# Interface replacements in a minibinder against a Streptomyces DUF397 protein

The target was a DUF397 domain-containing protein from Streptomyces.

Target sequence: MSKPTIPDASTLNGWRKSSYSGNESGSCVEVLDNHPAGVPVRDSKSPHGPALLFPSGAWSSFVTAVKADG

Starting minibinder sequence: QNFIERLAKRFVEVIEKGMSFDSVKNKAKRAFRKKKKGNKKAIKGFNEILDVIAEAYNESKSSKAKLTIAKIFILILQDAAGISPAKFFKEHFQ

A model of the two together, with the target as the first chain:
């Protein structure tokens, strides 16, 4: 498998907050759109920590499956 | 109460109790497969997401990086369930 992490998430630019619920207080997940290798995901409170890199198809299927309105 | 909220609580146990991430992952995969019985695409996607997280967690060299990785998945679940991550972490991590 390819590398599952980006060791320092701040090396990427263009992060946006993921808003499945509309609640933006405190820690939240941020995602980066249009990355060629997949979907990078980080904790907004750890911008210099690792980011996870998910396959685009797996991410899409997962999000669809866990949303409340499904 | 909420299935996704209960999943997030299981992963909090990795952080709070030092449980094996792989053990909690395998239990989560079994529970999700039962919940989404017949939905092969959802099950496959969920399993792939968990495998990515587990690999990243297990390959991390520092406790801080491991904590960050586990927290990212908990945040993903909580965001999808519509609960406030800040309140949840206050209740579990002081």
């Amino acid at each position: 498998m390819s590398k599952p992490t980006i060791p320092d998430a701040s090396t990427l630019n263009g992060w946006r907050k993921s808003s499945y619920s509309g609640n933006e207080s405190g820690s939240c997940v941020e995602v980066l759109d249009n990355h060629p290798a997949g979907v990078p995901v980080r904790d907004s409170k750890s911008p210099h920590g690792p980011a996870l890199l998910f396959p685009s198809g797996a991410w899409s299927s997962f999000v669809t499956a866990v949303k409340a309105d499904g | 109460q909420n299935f996704i909220e209960r999943l997030a609580k299981r992963f909090v146990e990795v952080i709070e109790k030092g449980m094996s991430f792989d053990s909690v992952k395998n239990k989560a995969k079994r529970a999700f497969r039962k919940k989404k019985k017949g939905n092969k695409k959802a099950i496959k996607g969920f399993n792939e997401i968990l495998d990515v997280i587990a690999e990243a967690y297990n390959e991390s060299k520092s406790s801080k990086a491991k904590l960050t990785i586990a927290k990212i998945f908990i945040l993903i679940l909580q965001d999808a369930a519509g609960i406030s991550p800040a309140k949840f972490f206050k209740e579990h991590f002081q």

All structures and binding outcomes here came from computation, and none was measured.

## Trial 1: A42N/E48R

In binder helix 3, A42 had grazed target A65, and E48 had rested against target A58. The prediction for A42N/E48R was essentially no change in binding, so the starting design remained the running best.

N42 settled against target A65 and R48 kept the A58 contact, while binder K36 lost its hydrogen bond to the target A65 backbone. The tolerated charge reversal suggested that position 48 did not need an acid.

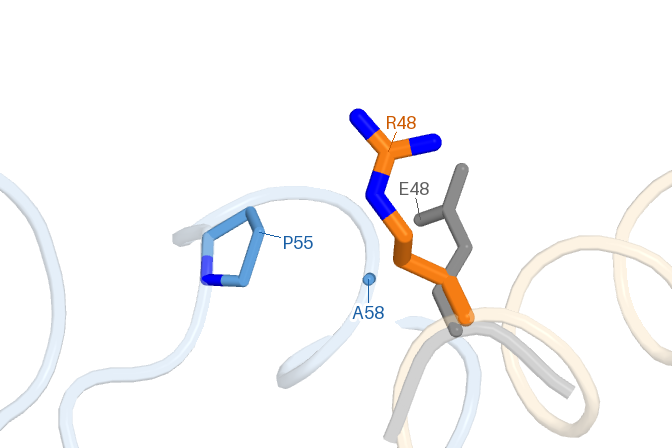
E48R beside target P55 and A58, with the old side chain gray, the new one orange and target residues blue. Each close-up shows one of several predicted models, with close polar atoms joined by dashes; some don't hold up in repeat predictions, and the text doesn't count them.

## Trial 2: I49Y/I53L

Binder I49, in helix 3, had nestled among target F54, A58, W59 and F62, with I53 also against F54. The variant was predicted to bind far less strongly than the running best.

Y49 retained only target F54 and F62, and L53 left F54 and merely brushed L52. This aromatic patch probably suited the shape of isoleucine, although either replacement could have caused the loss.

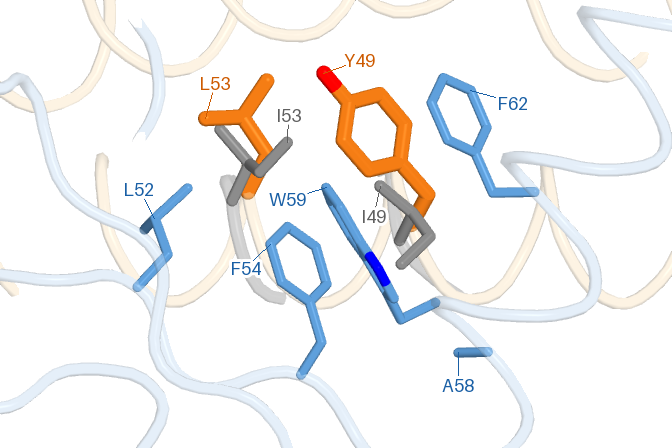
I49Y/I53L with target L52, F54, A58, W59 and F62.

## Trial 3: E59H/F73Q/L75K/I76R

Binder E59 had skimmed target P4. In helix 4, F73 had met target F62, L75 had met S27 and D43, and I76 had contacted V41, F54, W59 and F62. Computation placed the variant far below the running best.

No reliable bound structure emerged. Putting polar and charged groups against a hydrophobic surface, particularly at position 76, probably cost them their hydration without offering partners in return.

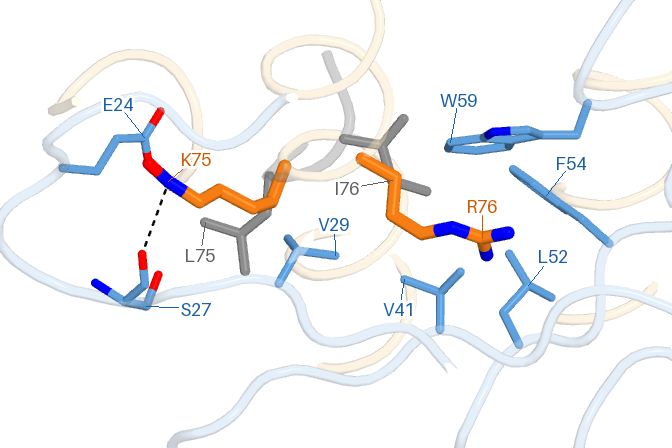
I76R and L75K with target S27, V29, V41, F54 and W59.

## Trial 4: F46L/D79S

Binder F46 had leaned on target F62. D79 had hydrogen-bonded to target S18 and the Y20 backbone while touching Y20 and V29. In the model, F46L/D79S performed on par with the running best and was not kept.

The binder shifted, leaving L46 scarcely in reach of target F62. S79 kept the backbone bond and met target S21, while binder I53 and L75 gained packing that may have offset the losses.

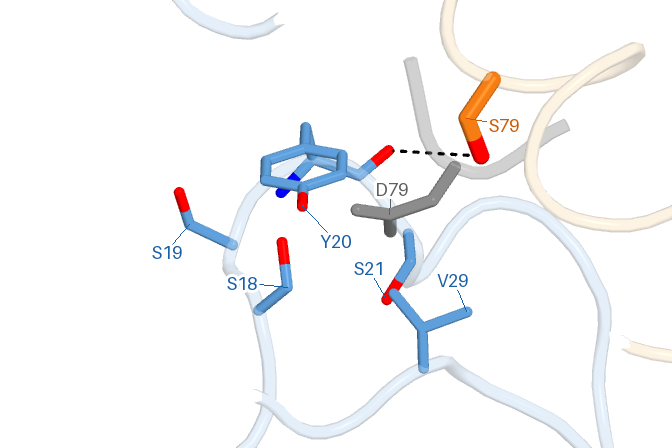
D79S with target S18, Y20, S21 and V29.

## Trial 5: K71L/I72L/F73W/L77M

In helix 4, binder K71 had formed a salt bridge with target D43 and a hydrogen bond to S27. I72 had lain against target R42, D43 and L52, and F73 and L77 against F62. The four replacements gave a worse predicted binder.

L72 preserved its contacts, but L71 could make neither polar interaction, and W73 and M77 had no lasting hold on the target. Either loss could have contributed.

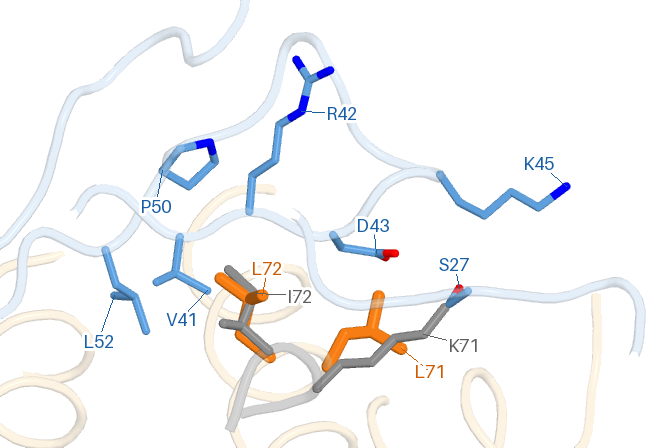
I72L and K71L with target S27, R42, D43 and L52.

## Trial 6: I72K/L75S

Binder I72 had covered target R42, D43 and L52, and L75, a turn further along, had touched S27 and D43. Modelled binding was far weaker than that of the running best.

In a shifted pose, K72 still reached target R42 and L52, and S75 hydrogen-bonded to S27, but neither packed against D43. The new bond apparently could not make up for removing two hydrophobic side chains from this face.

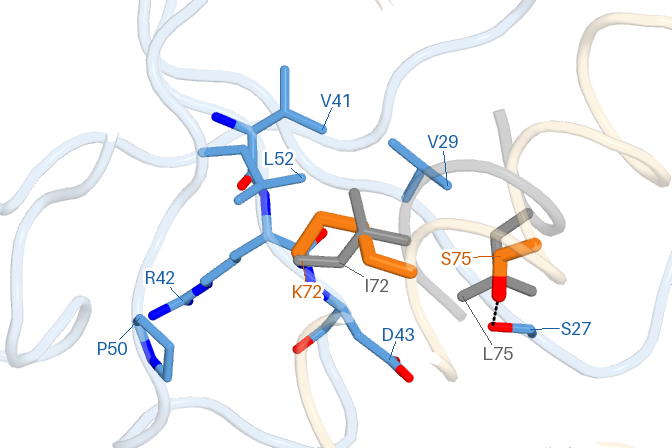
I72K/L75S with target S27, R42, D43 and L52.

## Trial 7: G45W/V52M/T68Y/D79M

Binder G45 had lain just within reach of target A58, S61 and F62. V52 had touched target F54, T68 had touched P50, and D79 had bonded to S18 and Y20. The prediction put this variant far below the running best.

W45 met target S61 and F62, M52 added P55, Y68 bonded to the P50 backbone, and M79 traded its hydrogen bonds for contact with S21. The binder also moved, and its I49 lost target A58. The added bulk may have forced a poorer overall fit despite the new contacts.

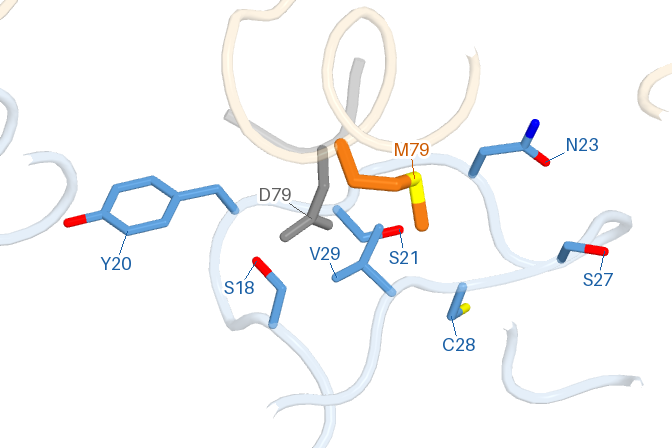
D79M with target S18, Y20, S21 and V29.

## Trial 8: G45L/E48D/K71R/I72R

Binder G45 and E48 had faced the target helix around A58, while K71 had paired with target D43 and I72 had contacted R42, D43 and L52. The variant performed far worse than the running best in the calculation.

The binder could not be placed with confidence. Arginine at position 72 might have been repelled by target R42, and leucine at 45 might have crowded the target helix, but no contacts were available to check either idea.

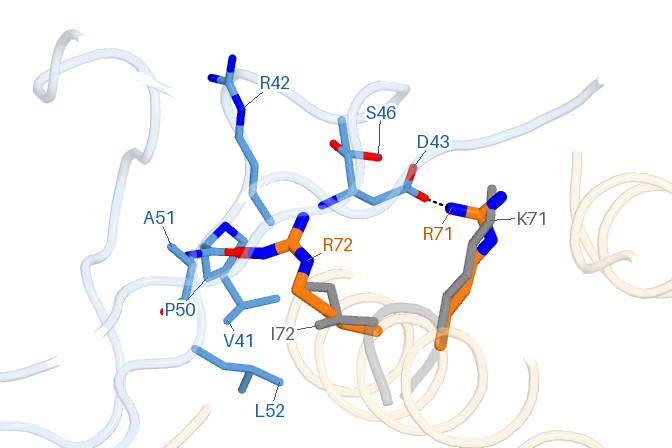
I72R and K71R with target R42, D43, S46 and L52.

## Trial 9: E5D/E48K/V52T/D79F

Binder E5, in helix 1, had made no stable contact. E48 had touched target A58, V52 had touched F54, and D79 had bonded to S18 and Y20. The predicted result was little change in binding, and the starting design stayed in place.

D5 remained unengaged, K48 added target P55, T52 kept F54, and F79 lay against S21 and G22. As in trial 4, the aspartate at 79 seemed dispensable, perhaps because packing increased elsewhere.

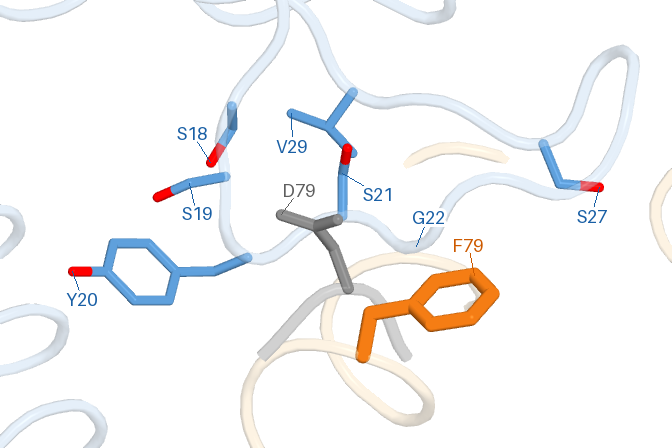
D79F with target S18, Y20, S21 and G22.

## Trial 10: F32Y/A80G

Binder F32, in helix 2, had only brushed target A65 and V66, and A80, in helix 4, had rested on V66. The variant was predicted to bind more strongly than the running best and took its place.

Y32 packed against target F62, while G80 made only faint contacts. Binder I53 gained target L52, and L75 gained C28 and V29. Removing the methyl at 80 may have let the helices settle differently, but neither replacement was tried alone, and the same I53 and L75 gains had accompanied a neutral outcome in trial 4.

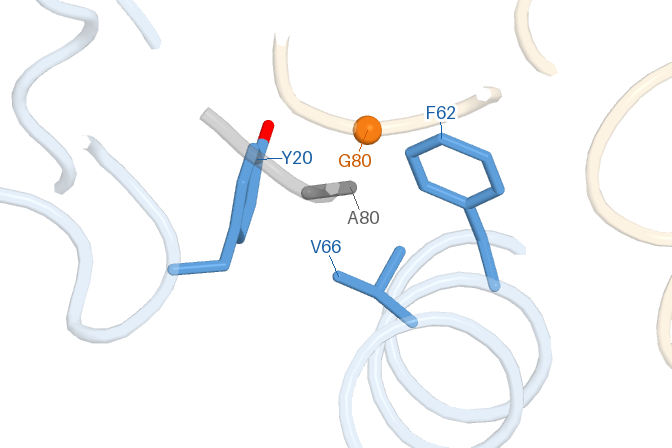
A80G with target Y20, F62 and V66.

## Trial 11: A42G/V52A

In the running best, now carrying F32Y/A80G, binder A42 had grazed target S61 and A65, and V52 had contacted F54. Computation placed A42G/V52A about level with that design, and it was not carried forward.

Both smaller residues kept the same neighbors. A methyl group at position 52 therefore seemed enough to maintain contact with target F54.

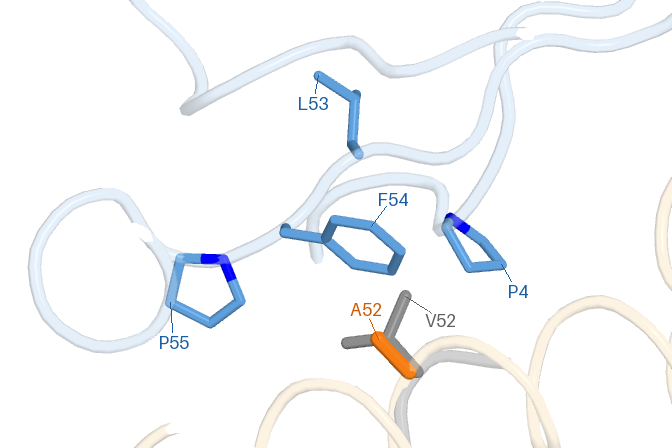
V52A with target P4, L53, F54 and P55.

## Trial 12: K36R/F46K

Binder K36 had formed a salt bridge with target D69, and F46 had sat against F62. Against the target, the modelled variant performed far worse than the running best.

R36 preserved the salt bridge and K46 still reached target F62, but binder Y32 lost its packing there. Since leucine had been tolerated at 46, a charge beside the aromatic ring was the likelier cause.

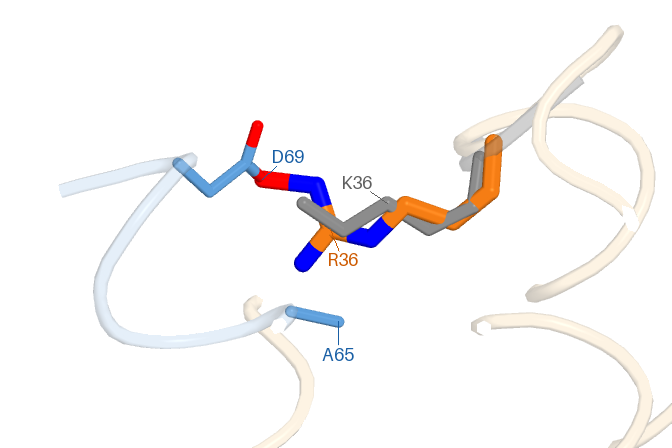
K36R with target A65 and D69.

## Trial 13: Q1W/D79N

Binder Q1, at the N terminus, had held no steady contact, and D79 had rested on target Y20. Q1W/D79N yielded a worse binder by prediction.

W1 stayed off the target, while N79 moved to target S21 and hydrogen-bonded to its backbone. Given the earlier tolerance of serine and phenylalanine at 79, these contacts did not explain the decline.

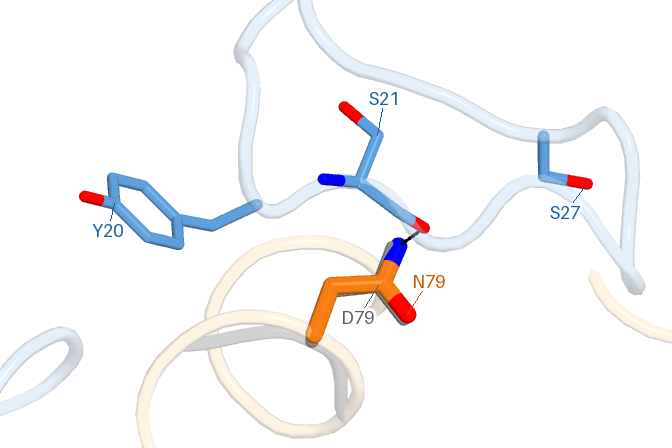
D79N with target Y20, S21 and S27.

## Trial 14: G45A/V52T/A54S/A65R

Binder G45 had hardly touched target A58 and S61, V52 had met F54, and A54 had lacked a target partner. Binder A65, in helix 4, had contacted target P50. Computed binding was stronger than that of the running best, and all four replacements were carried forward.

A45 fitted against target A58, S61 and F62, and R65 kept P50 while hydrogen-bonding to the P7 backbone. T52 stayed on target F54, and S54 remained unengaged. The methyl at 45 plausibly filled a small gap and the long arginine added an anchor, although no single contribution was isolated.

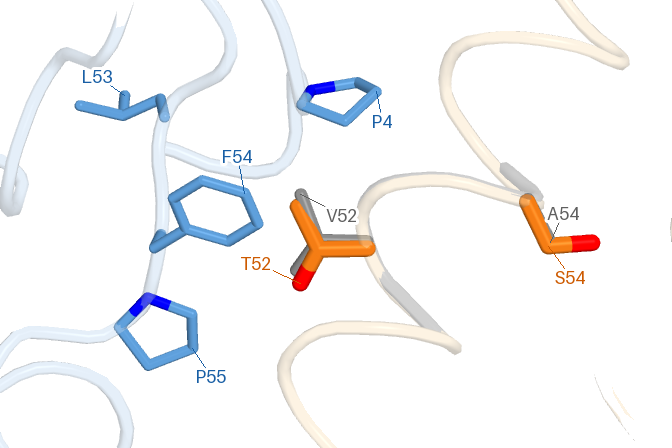
V52T and A54S with target P4, L53, F54 and P55.

## Trial 15: E48Y/E55A/K71M/I76V

In the new running best, binder E48 had touched target A58, E55 had touched P4, and I76 had spanned F54 and F62. K71 had only skimmed target D43 and S46. The model ranked this variant far below the running best.

Y48 kept target A58 and M71 stayed marginal, but A55 nearly lost P4 and V76 no longer reached F54. Shortening the side chains at 55 and 76 probably loosened the packing.

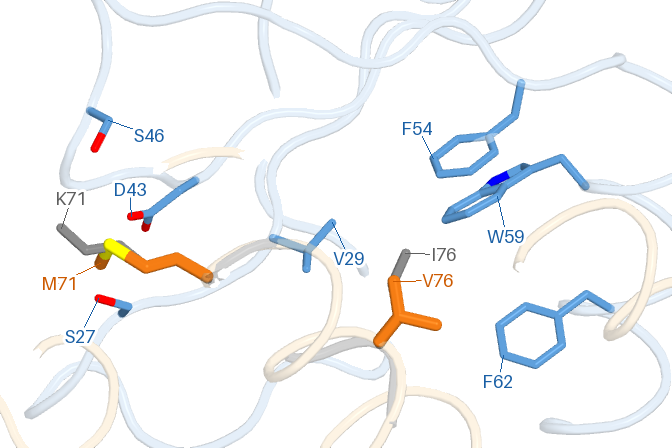
I76V and K71M with target D43, S46, F54 and F62.

## Trial 16: A45L/E48D/A56I/I69V

Binder A45 had sat against target A58, S61 and F62, with E48 on A58, A56 on P4 and I69 on L52. The variant was predicted to perform far worse than the running best.

L45 and D48 both lost target A58, while I56 added T5 and L52, and V69 kept L52. The pose shifted, separating binder I49 from target W59 and binder T52 from target F54. Larger residues at 45 and 56 may have levered helix 3 out of position.

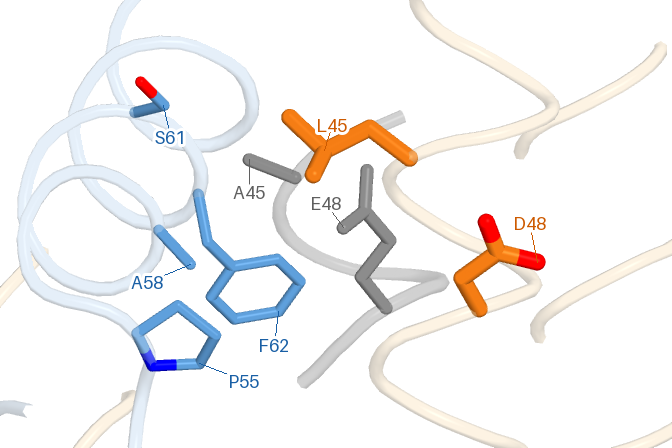
A45L and E48D with target P55, A58, S61 and F62.

## Trial 17: R65A/I76A

Binder R65 had bonded to the target P7 backbone and touched P50, while I76 had contacted F54 and F62. The prediction for R65A/I76A was a much worse binder.

Binder A65 retained target P50 but lost the hydrogen bond, and A76 only grazed F62. Alanine at 65 had been present in the earlier running bests, so a hollow left at 76 probably accounted for much of this large drop.

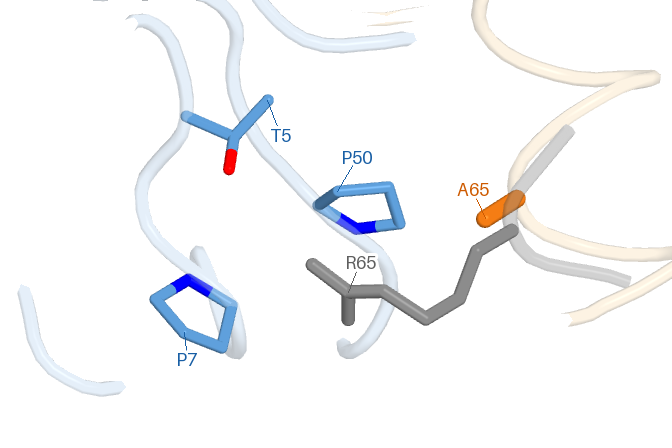
R65A with target T5, P7 and P50.

## Trial 18: E5D/Y32F/E48K/R65T

Binder E5 had been unengaged, Y32 had by now only brushed target F62 and A65, E48 had touched A58, and R65 had linked P7 and P50. The variant was expected to bind less strongly than the running best.

D5 stayed clear of the target, F32 packed against target F62, and K48 kept A58. T65 lost the bond to target P7 and most of its contact with P50. Because E5D and E48K had been tolerated in trial 9, the missing arginine was a plausible cause, though Y32F could not be excluded.

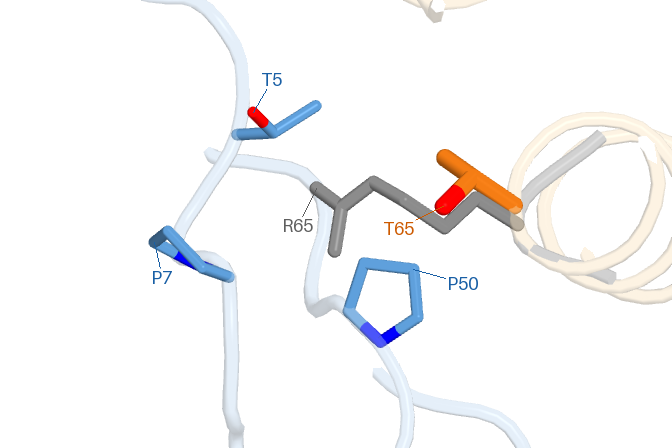
R65T with target T5, P7 and P50.

## Trial 19: A45W/I69F/I72D/D79V

Binder A45 had contacted target A58, S61 and F62, and I69 had met L52. I72 had covered target R42, D43 and L52, and D79 had touched Y20. Computation placed the variant far below the running best.

No dependable complex was obtained. Tryptophan was probably too large for position 45, and aspartate at 72 would have replaced hydrophobic packing with a negative charge near target D43.

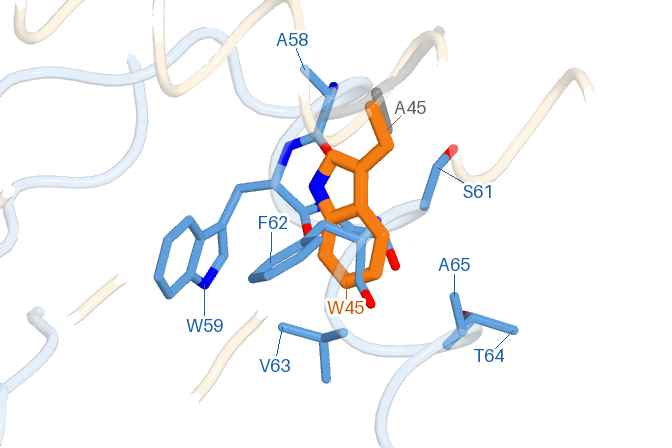
A45W, with the variant laid onto the earlier design's pose, beside target A58, S61, F62 and A65.

## The final design and what the target wants

The best design overall came from trial 14 and carried F32Y/G45A/V52T/A54S/A65R/A80G. It was predicted to bind better than the start, with a confidently modelled interface.

Final sequence: QNFIERLAKRFVEVIEKGMSFDSVKNKAKRAYRKKKKGNKKAIKAFNEILDTISEAYNESKSSKRKLTIAKIFILILQDGAGISPAKFFKEHFQ

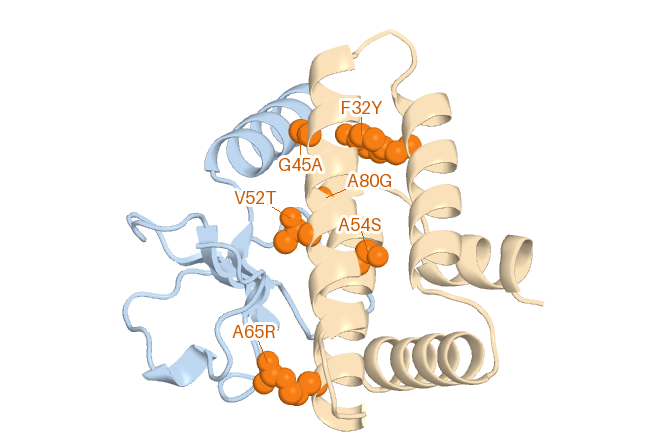
The whole final complex, with the target pale blue, the binder pale orange and side chains that differ from the start as orange spheres.

The predictions favored a hydrophobic face on binder helices 3 and 4. F46, I49, I53 and I76 covered the target's F54, W59 and F62 patch, I69 and I72 met target L52, and L75 lay along target S27 to V29. Isoleucine appeared best suited to positions 49, 72 and 76, although replacements always came in groups, so each positional preference remained an inference.

Around that core, the favored binder had a small alanine at 45, an arginine at 65 long enough to reach the target P7 backbone, and Y32 together with G80. Its K36 paired with target D69. Position 42 was permissive, 48 accepted either charge, 52 accepted small side chains, and 79 gave mixed results.

The predictions disfavored variants with charges at binder positions 46, 72 or 76, polar residues at 75, a shortened side chain at 76, or bulk at 45. They did not reward extra contacts from larger residues when the core packing was disturbed.